Researcher: The target is a DOD-type homing endonuclease domain-containing protein from Actinomycetes: MFPQHGPGRKHLRKIELTDWQREIVAKYPEQLLRGLFHSDGCRFVNWASKPGRDKRYYYVRYLFSNKSDDIRNILTDALDLLGIAWRRPRWDHIAVSRKDAVGVLDGFVGPKS

The starting antibody Fv, numbered sequentially along each chain, is: VH: QVQLQESGPGLVKPSETLSLTCTVSGFLVSDHLWHWVRQAPGKGLEWLGVILRDGNTYYNTPFTSRLTISVDTSKNQFSLKLSSVTAADTAVYYCARVQNQYFDHWGQGTLVTVSS VL: EIVLTQSPDFQSVTPKEKVTITCRASQSIGTVLHWYQQKPDQSPKLLIKHASELASGIPSRFSGSGSGTDFTLTINSLEAEDAATYYCQQLFRLPITFGQGTKLEIK

Modelled complex:
């Protein structure tokens, strides 16, 4: 478990990580992503349809939910270092839903146990 | 539509600081990850470092004491400073963007020569 | 640090022949391996992403394969414009590393 700093400053300021947190993010980002998504995230299949069509469009996404600014920034730093696109659909959520980004993340995370 | 353009002095004296700026067009500098890569004449590509969206930086090990990468959001630019340069730092310097684990955009490159 | 070793360092090749360039990683990197072409005085140009996916605008004579530690770039019918230096690159972990390069010349 990473030690929890107090919340970072507002979104306009750099979130500071300790030296050992930076080392873990840089050396083992795939193991970090696996751990974080297995503890506070999920992978699921959704679908949508367009008006006037019977066809359903299936898509996959990862969702991570955590109210700690520090923990979310550790996750997004690891995603950024590995070049995996993400978005913030809510203040306490991180989502990965681009098809290519999900494919890359599948290689690191694997099924939740 | 994304364009990266390096600028800065082409000649730097030994022991001084090499300073380069990359001007970004087509995207906001705050929305992406920005890298510096260099290539000594006749040699291969060497990654220098990256600045993340949150301002955290990660540098290749030989450069950790000399390298600074920073962002200026008001000018839509990011910059490189390499202190205490020697002739070994003579290279073409590229700014670049990483997307999906590969470099999808490169600047044109700028040669910096370290010479007295 | 993940070391990428290319082979050969240099190859002189007859037009229209098949060329194979290899890249070996010092540890498994799955398919997180990309190939670039660099012509003299130019920036690198992406050829192959994620071991085997052809980048936009790249001719179909280029292909890539491999996973784990052993990767291959193939040019099926070499053209004169393919004379260049080729690099493999990984971002499975920092630091980002490149192979030492393979220079292709046309006979």

Modeller: All structures and binding effects here are computational predictions, not experimental measurements.

Researcher: With that Fv as the template, is the mutant carrying heavy Leu52→Asp and heavy Gln101→Tyr a poorer binder?

Modeller: Yes, a far poorer one is predicted, with no reliable pose. Heavy Leu52 lies against target Asp77, Asp80 and Leu81, where another carboxylate is probably repelled. Heavy Gln101 touches target Leu82 and Val104, so its swap may also contribute.

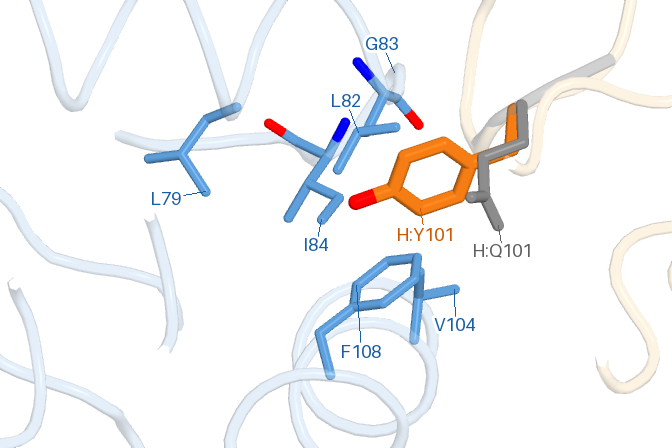
Heavy Gln101→Tyr overlaid on the template pose near target Leu82 and Val104, with the old side chain grey, the new orange and target residues blue. The close-ups each come from a single predicted structure, whose polar contacts are dashed; some don't hold up in repeat predictions, and the text doesn't count them.

Researcher: Comment on whether heavy Val50→Ile favours or disfavours binding.

Modeller: It is predicted to do neither. Valine grazes target Leu81 and the larger isoleucine rests against it, but heavy Gln101 loses contact with target Leu82, perhaps cancelling the gain.

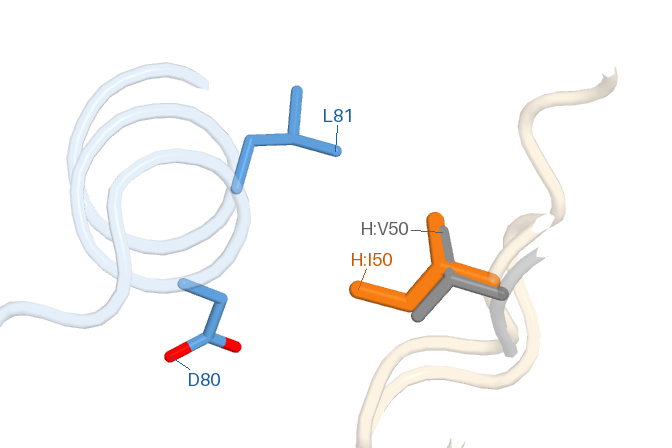
Heavy Val50→Ile beside target Asp80 and Leu81.

Researcher: Does light Phe92→Trp favour binding or disfavour it?

Modeller: Neither, the prediction suggests. Both rings touch target Phe108, with tryptophan trading target Glu30 for Gly107. Extra aromatic bulk seems to offer little.

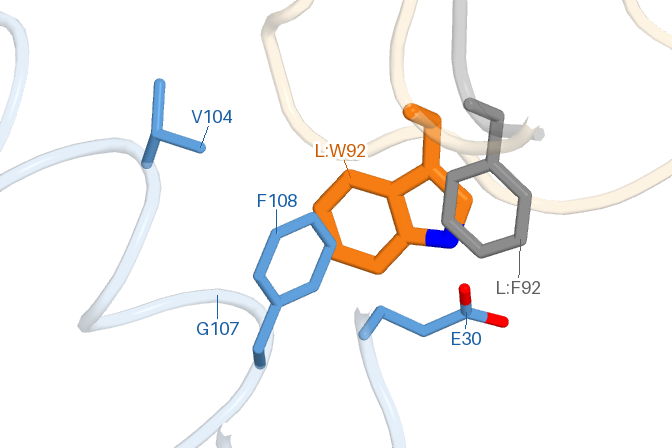
Light Phe92→Trp near target Glu30, Gly107 and Phe108.

Researcher: Is the heavy Gly55→Tyr mutant a poorer binder than the template?

Modeller: No, it is modelled as equivalent. Neither residue makes lasting contact with the target.

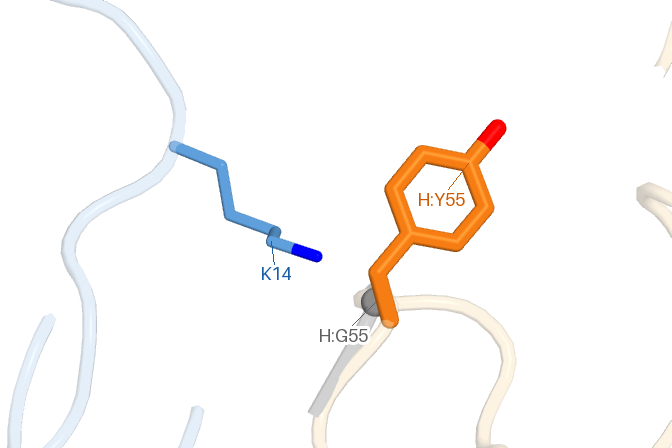
Heavy Gly55→Tyr with target Lys14.

Researcher: Comment on heavy Arg53→Asp together with heavy Tyr58→Val.

Modeller: They strongly disfavour predicted binding, leaving the pose uncertain. Heavy Arg53 forms a salt bridge with target Asp80 and leans on Trp86, while heavy Tyr58 covers target Arg22, Ala26 and Leu81. Charge reversal, loss of the ring or both could be responsible.

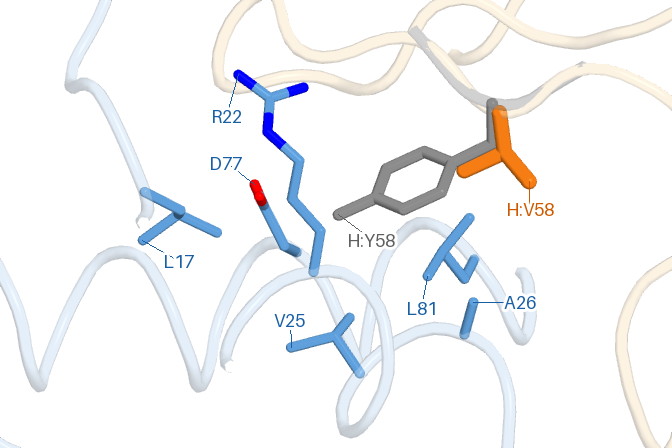
Heavy Tyr58→Val overlaid on the template pose near target Arg22, Ala26 and Leu81.

Researcher: Does heavy Leu52→Arg favour binding or disfavour it?

Modeller: Disfavours it greatly in the prediction, with no dependable pose. Despite the nearby target Asp77 and Asp80, positive charge does not help. Leucine's place against those acids and Leu81 probably calls for a compact, nonpolar side chain.

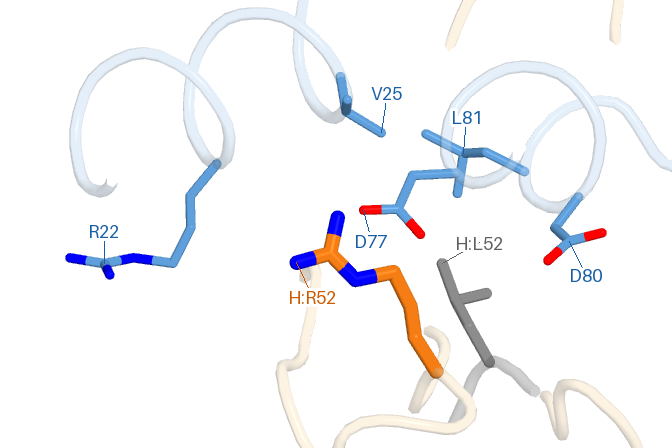
Heavy Leu52→Arg near target Asp77, Asp80 and Leu81.

Researcher: Is the mutant with heavy Leu33→Asp and light Arg93→Gly a poorer binder?

Modeller: Yes, it is computed to be far poorer, and its placement is unresolved. Heavy Leu33 touches target Asp80, which could repel aspartate. Light Arg93 pairs with target Glu30 and hydrogen-bonds to the target Lys27 backbone, whereas glycine has no side chain to offer. Either swap could be costly.

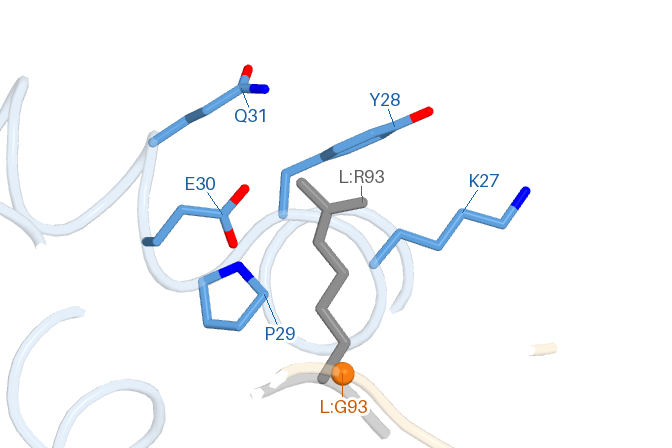
Light Arg93→Gly overlaid on the template pose near target Lys27 and Glu30.

Researcher: Comment on whether heavy Gln99→Asp with light Leu94→Val favours or disfavours binding.

Modeller: The pair favours predicted binding, and this mutant becomes the template. Heavy Gln99 only brushes target Arg98, whereas aspartate forms a salt bridge with it. Light Val94 retains leucine's contact with target Leu81. Charge pairing is a plausible cause, but other contacts shift and neither swap is isolated.

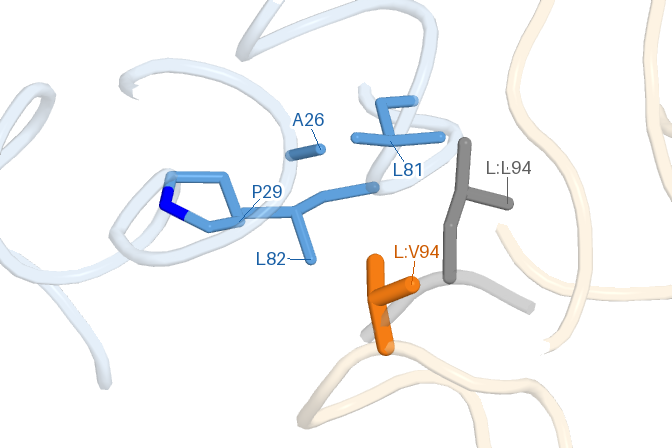
Light Leu94→Val near target Ala26 and Leu81.

Researcher: Does heavy Arg53→Trp with light Leu91→Met favour binding or disfavour it?

Modeller: Disfavours it sharply, as modelled, with no settled pose. Tryptophan cannot reproduce arginine's salt bridge to target Asp80, and methionine may disturb the fit of light Leu91 against target Leu82.

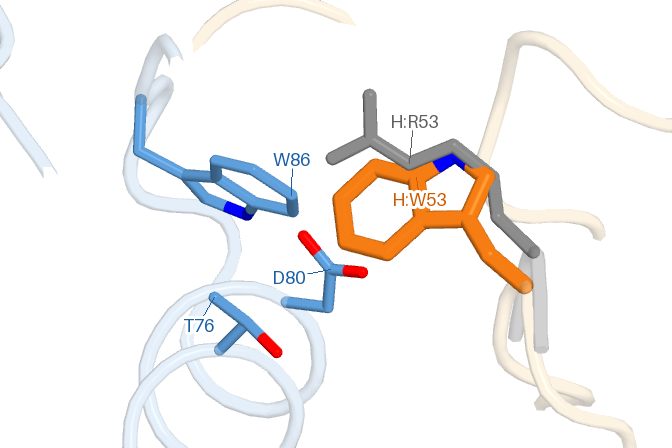
Heavy Arg53→Trp overlaid on the template pose near target Asp80 and Trp86.

Researcher: Is the mutant with heavy Tyr58→Asp and light Leu91→Ile a poorer binder?

Modeller: Yes, far poorer by prediction, without a trustworthy pose. In this template, heavy Tyr58 spans target Arg22, Val25, Ala26 and Leu81 and hydrogen-bonds to Asp77. Aspartate probably forfeits that coverage and repels the acid, though isoleucine's different branching beside target Leu82 may matter too.

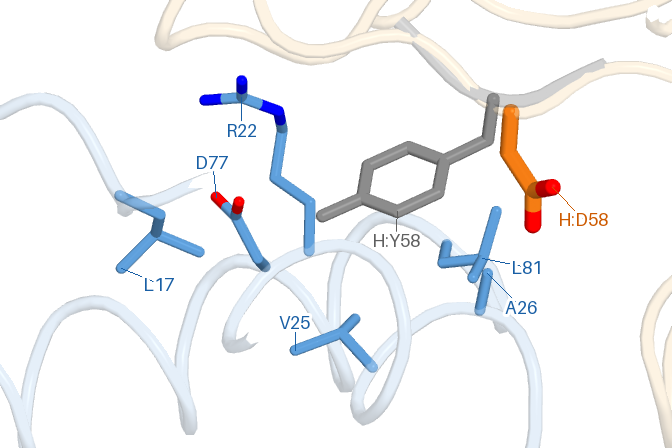
Heavy Tyr58→Asp overlaid on the template pose near target Arg22, Val25 and Asp77.

Researcher: Comment on heavy Gly55→Phe together with heavy Asn56→Lys.

Modeller: They neither favour nor disfavour computed binding. Phenylalanine finds no steady partner. Lysine replaces asparagine's hydrogen bond to target Asp77 with a salt bridge, but heavy Tyr58 loses its bond to that acid, possibly an even trade.

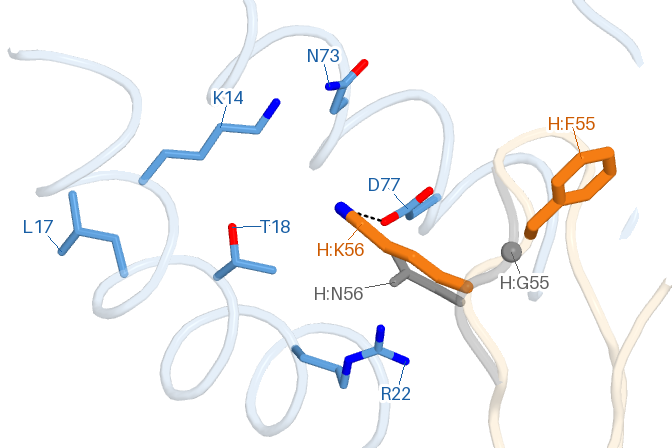
Heavy Gly55→Phe and Asn56→Lys with target Lys14, Arg22 and Asp77.

Researcher: Does heavy Arg53→Tyr with heavy Asp54→Ile favour binding or disfavour it?

Modeller: Disfavours it, according to the prediction. Isoleucine removes a negative charge beside target Asp77 and touches target Ile15, but tyrosine loses arginine's hold on target Asp80 and Trp86. That loss seems to outweigh any relief.

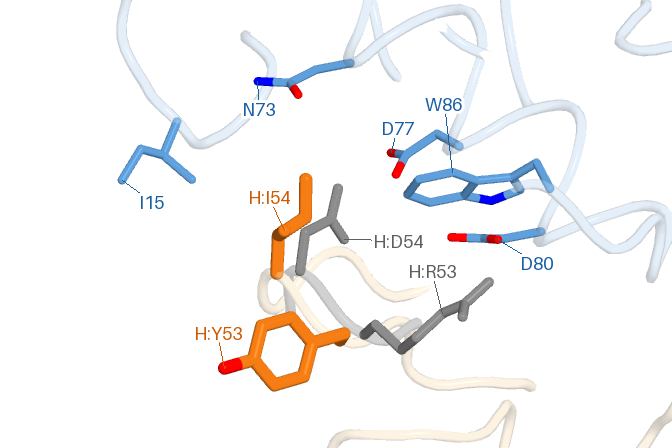
Heavy Arg53→Tyr and Asp54→Ile with target Ile15, Asp77, Asp80 and Trp86.

Researcher: Is the heavy Asn100→Trp mutant a poorer binder than the template?

Modeller: Yes, a poorer binder is expected. Asparagine hydrogen-bonds to target Asp100 and, backbone to backbone, Gly83. Tryptophan instead lies across target Ala85, Arg98, Asp100 and Ala101, and heavy Asp99 loses its salt bridge. Broader packing apparently cannot replace those polar links.

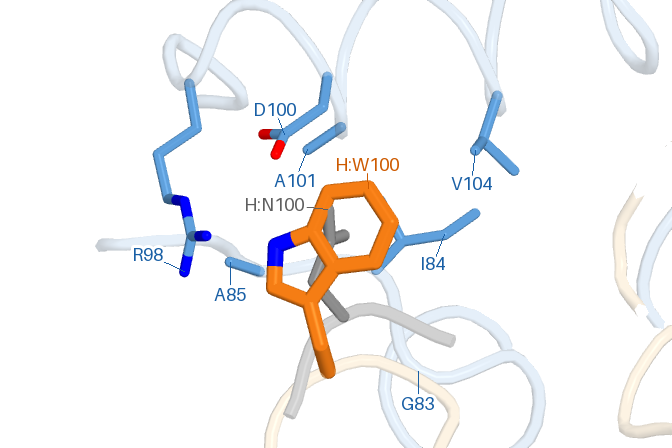
Heavy Asn100→Trp near target Gly83, Arg98 and Asp100.

Researcher: Comment on whether heavy Asp54→Arg with light Phe92→Lys favours or disfavours binding.

Modeller: The pair strongly favours predicted binding, and both swaps enter the template. Heavy Arg54 turns a like-charge encounter with target Asp77 into a salt bridge, also touching target Asn73 and hydrogen-bonding to the Ile15 backbone. Light Lys92 exchanges contact with target Phe108 for a salt bridge to target Glu30. Both complement acids, though their shares cannot be separated.

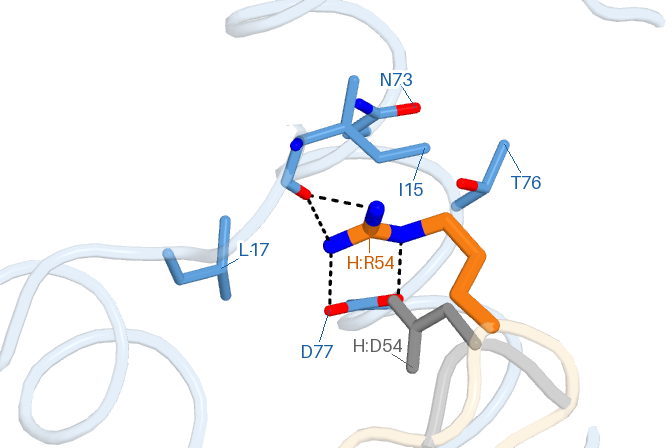
Heavy Asp54→Arg near target Ile15, Asn73 and Asp77.

Researcher: Does heavy Leu33→Phe with heavy Leu52→Ile favour binding or disfavour it?

Modeller: Neither, it seems from the prediction. Phenylalanine still touches target Asp80 and adds Gly83, while isoleucine preserves the contacts with target Asp77, Asp80 and Leu81. These nonpolar replacements appear tolerated, and the template stays.

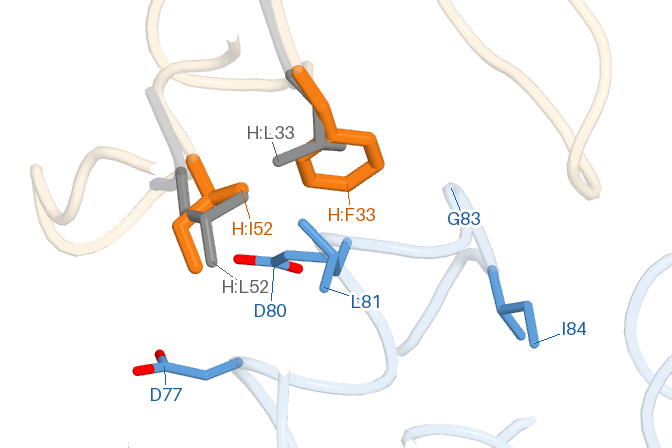
Heavy Leu33→Phe and Leu52→Ile near target Asp77, Asp80, Leu81 and Gly83.

Researcher: Is the heavy Leu33→Ala mutant a poorer binder than the template?

Modeller: No, it is predicted to bind better, and it becomes the template. Alanine touches target Asp80 as leucine does, while heavy Tyr58 loses contact with target Leu81. The contacts do not explain the gain.

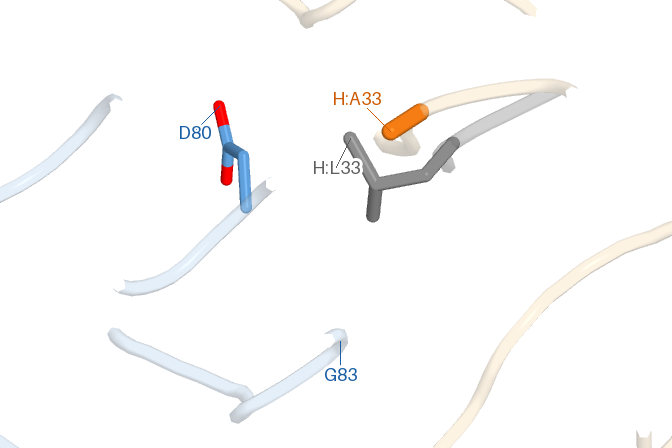
Heavy Leu33→Ala near target Asp80 and Gly83.

Researcher: Which design ranks highest overall?

Modeller: The one carrying heavy Ala33, Arg54 and Asp99 with light Lys92 and Val94. Its interface is confidently modelled, and it is predicted to bind far better than the starting Fv: VH: QVQLQESGPGLVKPSETLSLTCTVSGFLVSDHAWHWVRQAPGKGLEWLGVILRRGNTYYNTPFTSRLTISVDTSKNQFSLKLSSVTAADTAVYYCARVDNQYFDHWGQGTLVTVSS VL: EIVLTQSPDFQSVTPKEKVTITCRASQSIGTVLHWYQQKPDQSPKLLIKHASELASGIPSRFSGSGSGTDFTLTINSLEAEDAATYYCQQLKRVPITFGQGTKLEIK

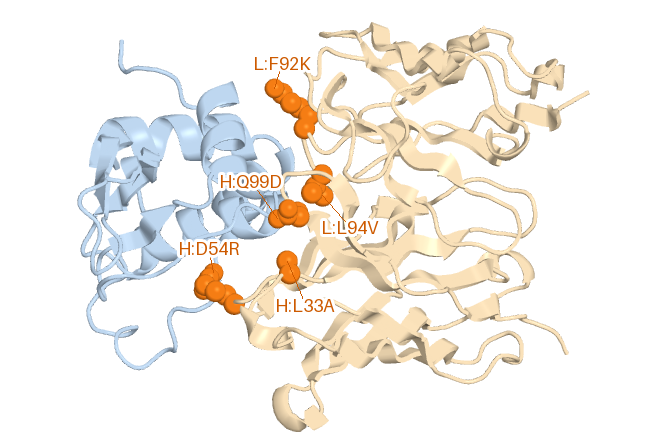
The whole final complex, with the target pale blue, the binder pale orange and side chains that differ from the start as orange spheres.

Researcher: What does this target want from a binder?

Modeller: The predictions favour complementary charges around a nonpolar centre. Heavy Arg53 and Arg54 meet target Asp80 and Asp77 respectively, light Lys92 meets target Glu30, and heavy Asp99 meets target Arg98. Around target Leu81 and Leu82, they favour aliphatic side chains: leucine or isoleucine at heavy 52, with light Leu91 and Val94. They also favour a small residue at heavy 33 and keeping the ring of heavy Tyr58 and the hydrogen bonds of heavy Asn100 and light Arg93.

They argue against charge at heavy 52 and tryptophan at heavy 100. Acids at heavy 33 or 58 and replacements for heavy Arg53 also look unfavourable, although that evidence comes from paired swaps. Extra bulk at heavy 50, heavy 55 or light 92 brings no predicted benefit.